An antibody Fv against a Bombilactobacillus DUF1934 protein

The starting design was an antibody Fv set against the strands and loops of a DUF1934 domain-containing protein from Bombilactobacillus, with one target loop held between VH and VL. All structures here were computed, and every binding outcome came from a prediction about the interface, not a measurement.

Target sequence: MERNAQNVQVHLKTQVVQDGEINNYHVDQAGEVVRLGDKLYIRYQEAPAEQENENVKVIVKIDSDNQISIKRKVGNNLTTNMVFNQLAEQNFDYQTAFGALKLVSRTKKLNVLVAKAPFSGQIDLDYSLHSGDNLIGDYKLQLIFS

Starting design: VH: EVQLVESGGGLIQPGGSLRLSCAASGFKLMSYDMSWVRQAPGKGLEWVSVIFAFGFKSYADSVKGRFTISRDNSKNTLYLQMSSLRAEDTAVYYCARDNTYSFEYWGQGTMVTVSS VL: DIQMTQSPFTLSASVGDRVTITCRASQSINNYLNWYQQKPGKAPKLLIYAASNLQSGVPSRFSGSESGTDFTLTISSLQPEDFATYYCQQSDGGQATFGQGTKVEIK

Predicted starting complex, target first:
Amino acid sequence: MERNAQNVQVHLKTQVVQDGEINNYHVDQAGEVVRLGDKLYIRYQEAPAEQENENVKVIVKIDSDNQISIKRKVGNNLTTNMVFNQLAEQNFDYQTAFGALKLVSRTKKLNVLVAKAPFSGQIDLDYSLHSGDNLIGDYKLQLIFS
Amino acid sequence: EVQLVESGGGLIQPGGSLRLSCAASGFKLMSYDMSWVRQAPGKGLEWVSVIFAFGFKSYADSVKGRFTISRDNSKNTLYLQMSSLRAEDTAVYYCARDNTYSFEYWGQGTMVTVSS
Amino acid sequence: DIQMTQSPFTLSASVGDRVTITCRASQSINNYLNWYQQKPGKAPKLLIYAASNLQSGVPSRFSGSESGTDFTLTISSLQPEDFATYYCQQSDGGQATFGQGTKVEIK
């Protein structure tokens, strides 16, 4: 039995501020939303590729009003499972060709809205990433599915 | 298909500066970790620098303070700004797309010669 | 710093031979060790990642293994197209290090 997957269109906008430079990034891809219990999973490909082992696949898990996670895989290899919690900073590993990097997320804003009719949703996430005491960047992410 | 094309190499005197470019196609450069790797004539491979998808940068000790890795995501291009060049920096410079474990795609390289 | 000592520097073998190349780390590392093949005038090509995983499109005669700080690339039956230089590569702490290389020559 398949999960209760619903096909959606995913619109993602991310503003990244690093080293005084502002960059905007967007993804417009077909995706799926799956509900398992009281958790919601949004799945899409960030960078579709001709070879399966080169695809960048993303799973966004809505855990609660205060927590989401974003899992990234390149092919079958998990690169990271970033966790964002509005009440506390989170430690996670980022897998790289250069070893596992210890990173910290600090969530400034997390809003999640899900509508039933028509089925749609929006995630607003503002966060910063750190390596030790060093700021890597500030991120403003908006994901819309419908 | 993934393609990486390096440019900007040439002959330069010691103490000079060059900027290398790596034009990427077939993928969004911002989504992947990107590295520079060099190879002196007749010698082995030496990793130079990486910029991670999330923006963190790292450098080999031999180039730290002299080289700067950067990218322009709107042009889908990776850069290596080299300064205070030395004879031992003479090499073919490759850009490579990294994944979780390895350097999976490589360009064909651009030659930098540091000689008086 | 982790140094990678690759041996032998040069290896002569006949078609059909089993070829073994060793890379030794100067200290304990995890399985973040990769093997690359490079032919003259060409960019390197990834063969094995994470010590033992075969890259897509690489013939099954190539394999990788580890024991402590020793990592091994094996070609089970050498083919004419396997003439090349082979490099191991390790990463730790945001740095990467290549071995010195092993040139495989056919007799």

Numbering is sequential along each chain. Binder residues are marked VH or VL, and all others belong to the target.

At the centre sat the target's Phe98, surrounded by VH Trp47, VH Val50, VH Phe52, VH Phe103, VL Ser91 and VL Ala96. Backbone hydrogen bonds from both CDR3 loops held Ala97 and Phe98. Nearby, VH Phe54 lay against Tyr94, Leu101, Leu103 and Ile136, while CDR-H1 reached Glu46, Glu54 and Arg72.

Step 1. Asparagine went in place of VH Ser31, which had hydrogen-bonded to Glu46 and Arg72, and arginine in place of VL Tyr32, which had bonded to Gln95 and rested on Gly99. The pair outperformed the start in silico by a wide margin and became the running best. VH Asn31 bonded to Arg72 and packed against Val74, while VL Arg32 reached the backbone of Thr96. Both longer polar side chains may have suited their partners better, but their shares could not be separated.

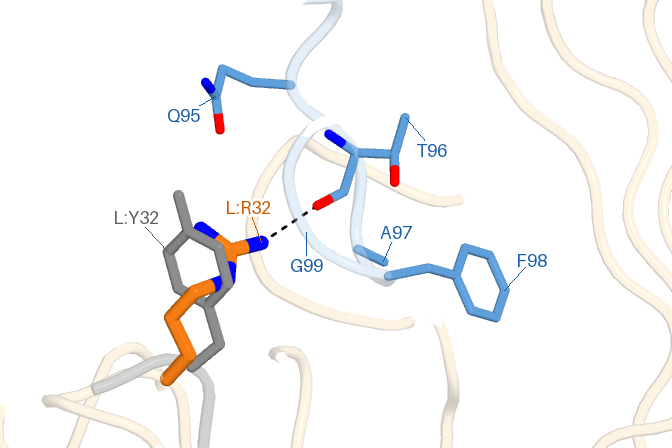
Arginine in place of VL Tyr32 near target residues Gln95 to Gly99, with the old side chain gray, the new one orange and the target's residues blue. In every panel, a dashed line is a polar contact in that particular model; only those that persist from model to model count as bonds in the text.

Step 2. Tyrosine in place of VH Ser35 came with threonine in place of VH Ser102. The serines had only grazed Phe98 and Ala97, respectively. Predicted binding was far weaker, and both substitutions were dropped. VH Tyr35 packed on Phe98, but VH Phe103 lost that contact, and VH Thr102 found no steady partner. Added bulk may have crowded the pocket.

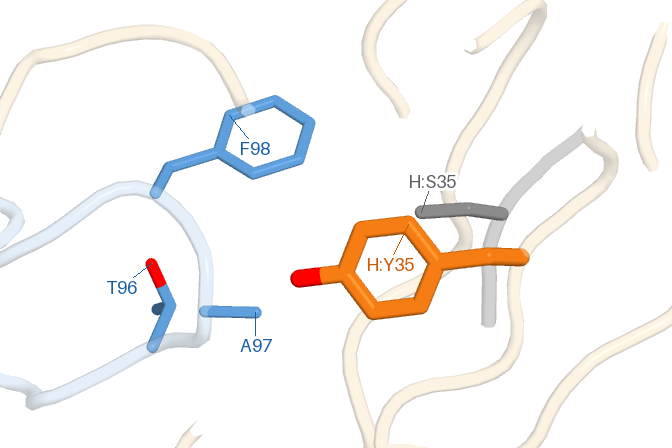
Tyrosine in place of VH Ser35, with Thr96, Ala97 and Phe98.

Step 3. Leucine was tried in place of VH Tyr101, which had brushed Ala97, and tryptophan in place of VH Phe103, which had packed on Phe98. This variant badly underperformed the running best in silico. The tryptophan met Ala97 and Phe98, but the pose shifted and VH Asn31 lost Arg72 and Val74. Either substitution could have reshaped CDR-H3.

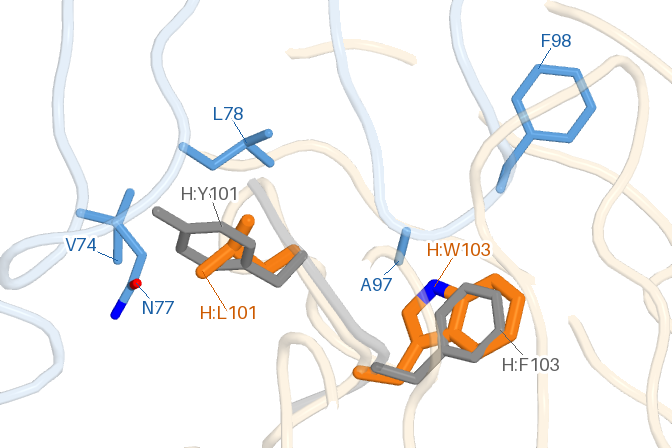
Tryptophan in place of VH Phe103 and leucine in place of VH Tyr101, with Val74, Asn77, Leu78, Ala97 and Phe98.

Step 4. Tyrosine went in place of VL Asp92, at the fringe of Phe98 and Gly99. The design was predicted to bind more weakly and was set aside. The ring made only glancing contacts, and a few interactions appeared elsewhere, so the contacts did not explain the decline.

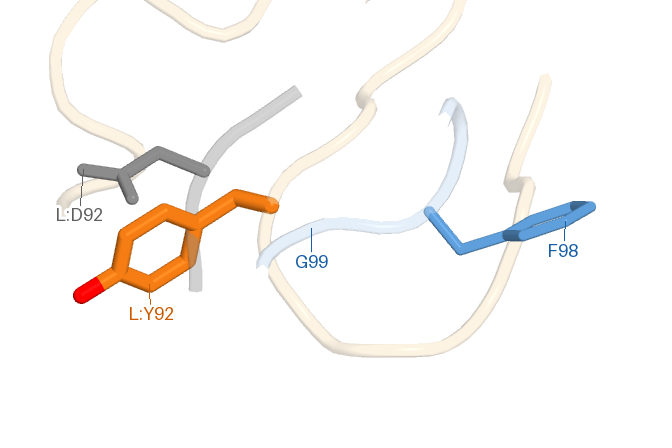
Tyrosine in place of VL Asp92, beside Phe98 and Gly99.

Step 5. Arginine in place of VH Lys28, whose backbone had bonded to Glu52, was paired with threonine in place of VH Asp33, which had bonded to and packed against Tyr94. The pair underperformed in silico. The arginine's backbone bonded to Glu54 instead, while the threonine hardly reached Tyr94, and backbone bonds to Ala97 and Phe98 disappeared. Losing the hold on Tyr94 was one plausible cause.

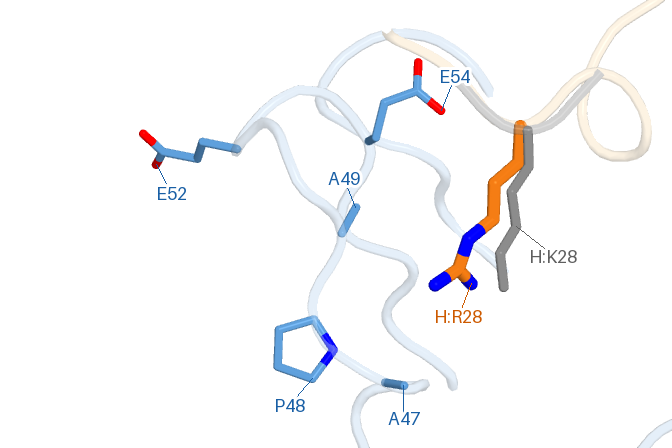
Arginine in place of VH Lys28, with Ala47, Pro48, Ala49, Glu52 and Glu54.

Step 6. Serine alone went in place of VH Tyr101, a marginal neighbour of Ala97. Predicted binding weakened. The serine was just as marginal, yet the pose moved and CDR-H1 lost its bonds to Arg72 and Glu54. Since the leucine variant had also shifted, the tyrosine may have helped position the binder indirectly.

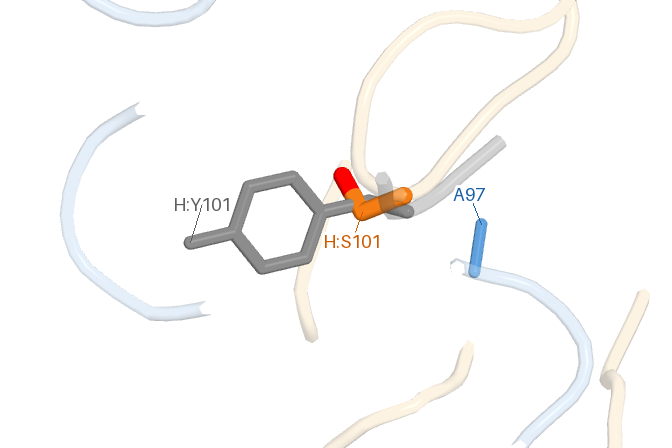
Serine in place of VH Tyr101, next to Ala97.

Step 7. Tyrosine was put in place of VH Met30, which had rested on Tyr25, and leucine in place of VH Asn99, a backbone partner of Ala97. The result underperformed the running best in silico. The tyrosine only skimmed His26, and the leucine packed on Glu54 and Val74. The shifted pose cost CDR-H1 bonds and brought VH Glu104 close to the like-charged Glu54, which probably outweighed the new packing.

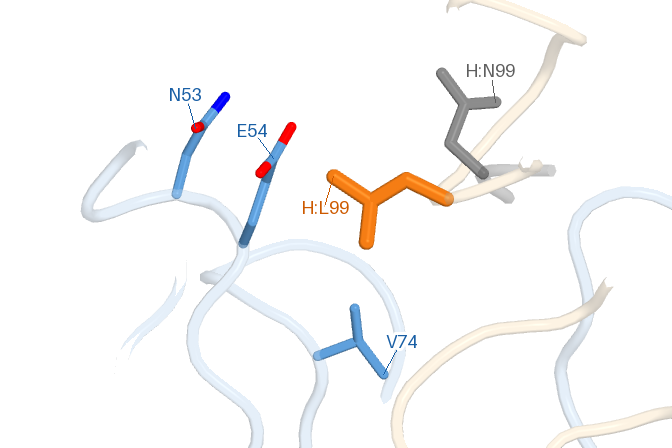
Leucine in place of VH Asn99, with Asn53, Glu54 and Val74.

Step 8. Isoleucine was tested in place of VH Ser102, which had lightly touched Ala97. The variant was predicted to bind far more weakly. No reliable pose emerged, leaving no contacts to read. Together with the earlier threonine, this suggested little room for a branched side chain here.

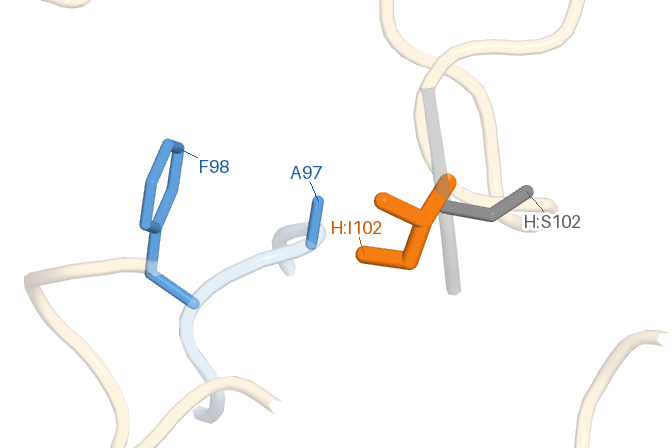
Isoleucine in place of VH Ser102, laid onto the earlier pose beside Ala97 and Phe98.

Step 9. Arginine in place of VH Lys28, the backbone partner of Glu52, returned on its own. It performed about level with the running best in silico and was not kept. New bonds to the backbone of Ala47 and Pro48 brought no evident benefit. This pointed to VH Thr33 as the likelier liability in step 5.

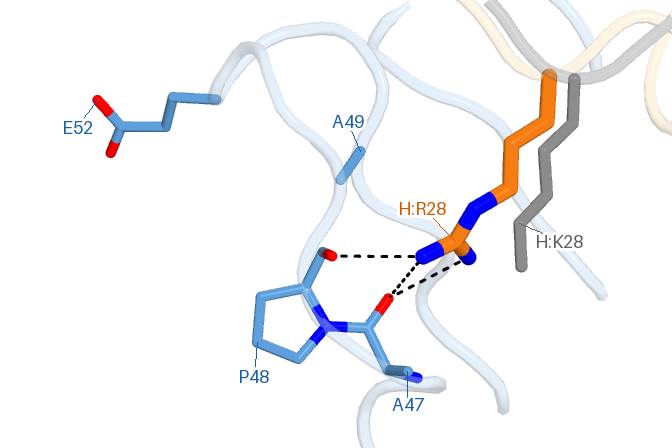
Arginine in place of VH Lys28, with Ala47, Pro48, Ala49 and Glu52.

Step 10. Asparagine went in place of the same VH Lys28 beside Glu52. Predicted binding was essentially unchanged, and the lysine stayed. The asparagine scarcely met Glu52, so neither that bond nor a positive charge seemed necessary.

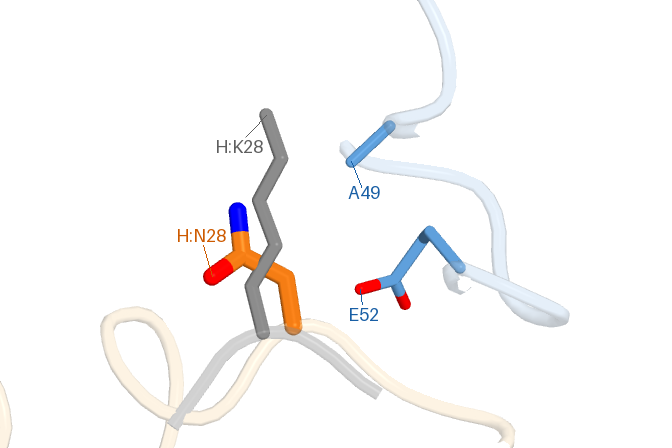
Asparagine in place of VH Lys28, near Ala49 and Glu52.

Step 11. Leucine was tried in place of VH Asp98, which had made only faint contact with Ala97 and Phe98. The design was predicted to bind more tightly and became the running best. The leucine packed on Phe98, although VH Asn99 and VL Gly94 lost their backbone bonds to the loop. Trading a carboxylate for a hydrocarbon probably gave the ring a more suitable, nonpolar wall.

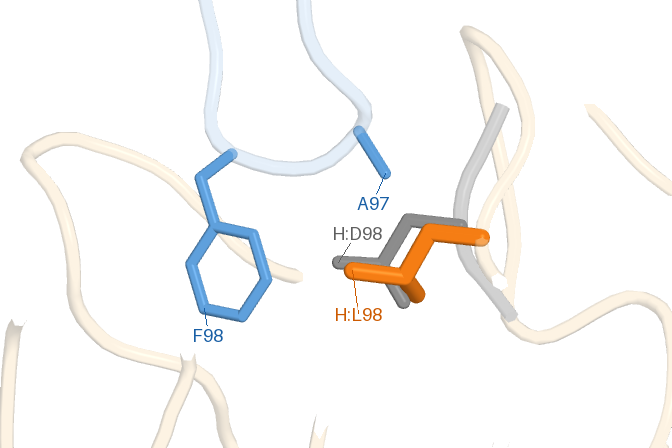
Leucine in place of VH Asp98, with Ala97 and Phe98.

Step 12. Tyrosine in place of VL Asp92, still on the edge of Phe98 and Gly99, was tried in this new background. It roughly matched the running best in silico and was left out. The ring found no lasting contact, and some neighbouring contacts with Ala97 and Phe98 lapsed. In neither background did it appear to have a surface to pack on.

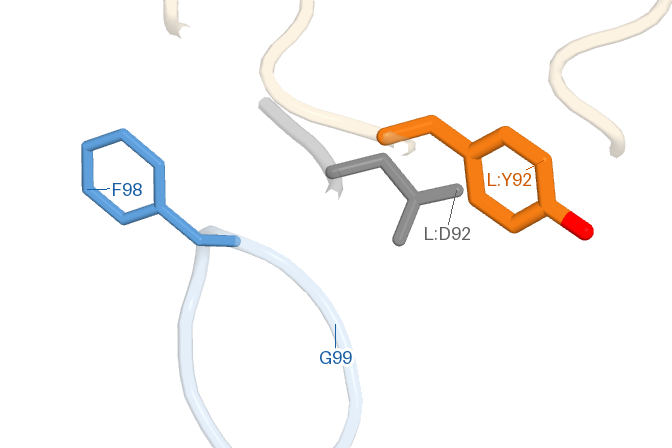
Tyrosine in place of VL Asp92, near Phe98 and Gly99.

Step 13. Leucine went in place of VL Gly94, by then only just touching Phe98. Predicted binding stayed about the same, so the glycine remained. The leucine packed on Leu101, but VL Gly93 lost its backbone bond to Phe98, and the two effects may have cancelled.

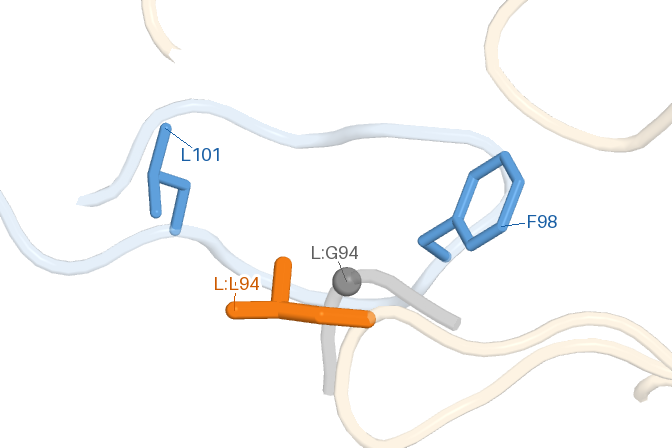
Leucine in place of VL Gly94, with Phe98 and Leu101.

Step 14. Tyrosine was put in place of VH Asp33, the hydrogen-bond partner of Tyr94. In silico, the variant underperformed by a long way. The ring settled on Thr96 and Ala97 instead, the pose shifted, and CDR-H1 lost its bonds to Arg72 and Glu54. As with threonine, the Tyr94 bond was gone, suggesting that aspartate's reach and polarity suited this spot.

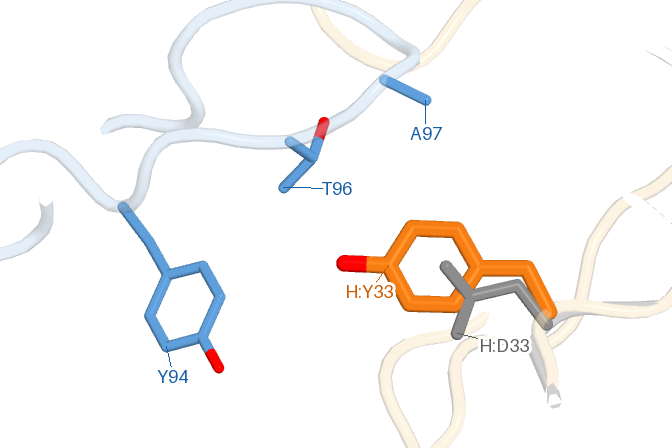
Tyrosine in place of VH Asp33, with Tyr94, Thr96 and Ala97.

Step 15. Isoleucine went in place of VH Phe56, which had lain across Ser131 and Ile136. It outperformed the running best in silico and was kept. The isoleucine packed on Ile136 alone, and the salt bridge from VH Lys57 to Asp19 disappeared. A compact aliphatic side chain may have fitted better, though the contacts alone did not account for the gain.

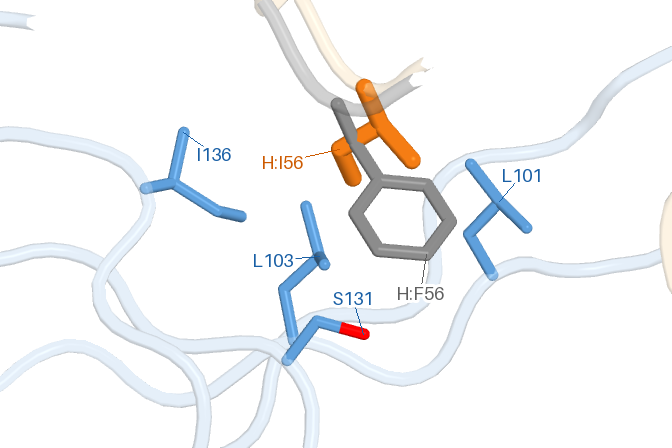
Isoleucine in place of VH Phe56, with Leu101, Leu103, Ser131 and Ile136.

That design was the best overall, carrying VH Asn31, VH Ile56, VH Leu98 and VL Arg32. It had a confidently modelled interface and was predicted to bind far more tightly than the start.

Final design: VH: EVQLVESGGGLIQPGGSLRLSCAASGFKLMNYDMSWVRQAPGKGLEWVSVIFAFGIKSYADSVKGRFTISRDNSKNTLYLQMSSLRAEDTAVYYCARLNTYSFEYWGQGTMVTVSS VL: DIQMTQSPFTLSASVGDRVTITCRASQSINNRLNWYQQKPGKAPKLLIYAASNLQSGVPSRFSGSESGTDFTLTISSLQPEDFATYYCQQSDGGQATFGQGTKVEIK

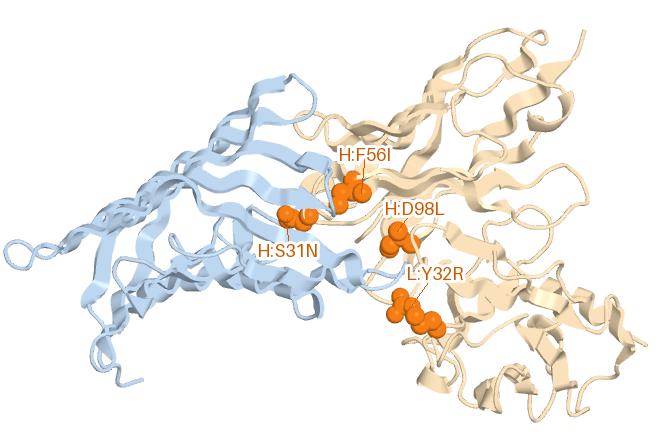
The whole final complex, with the target pale blue, the binder pale orange and side chains that differ from the start as orange spheres.

For this target, the predictions favored a snug, nonpolar pocket around Phe98, lined by VH Trp47, VH Val50, VH Phe52, VH Leu98 and VH Phe103. Hydrogen bonds from VH Thr100, VL Arg32, VL Ser91 and VL Gly93 secured the backbone from Thr96 to Phe98. The neighbouring hydrophobic patch took an aromatic ring at VH 54 and favored isoleucine at VH 56 against Ile136. In CDR-H1, the best models used side chains able to hydrogen-bond: VH Asn31 to Arg72, VH Tyr32 to Glu54 and VH Asp33 to Tyr94.

The predictions argued against replacing VH Asp33, shrinking VH Tyr101 or putting a branched residue at VH 102. Larger rings at VH 35 and VH 103 were also suspect, though each was tested only in a pair. The substitutions tried at VH 28, VL 92 and VL 94 brought no predicted gain, and new contacts generally did not pay when they displaced the pose.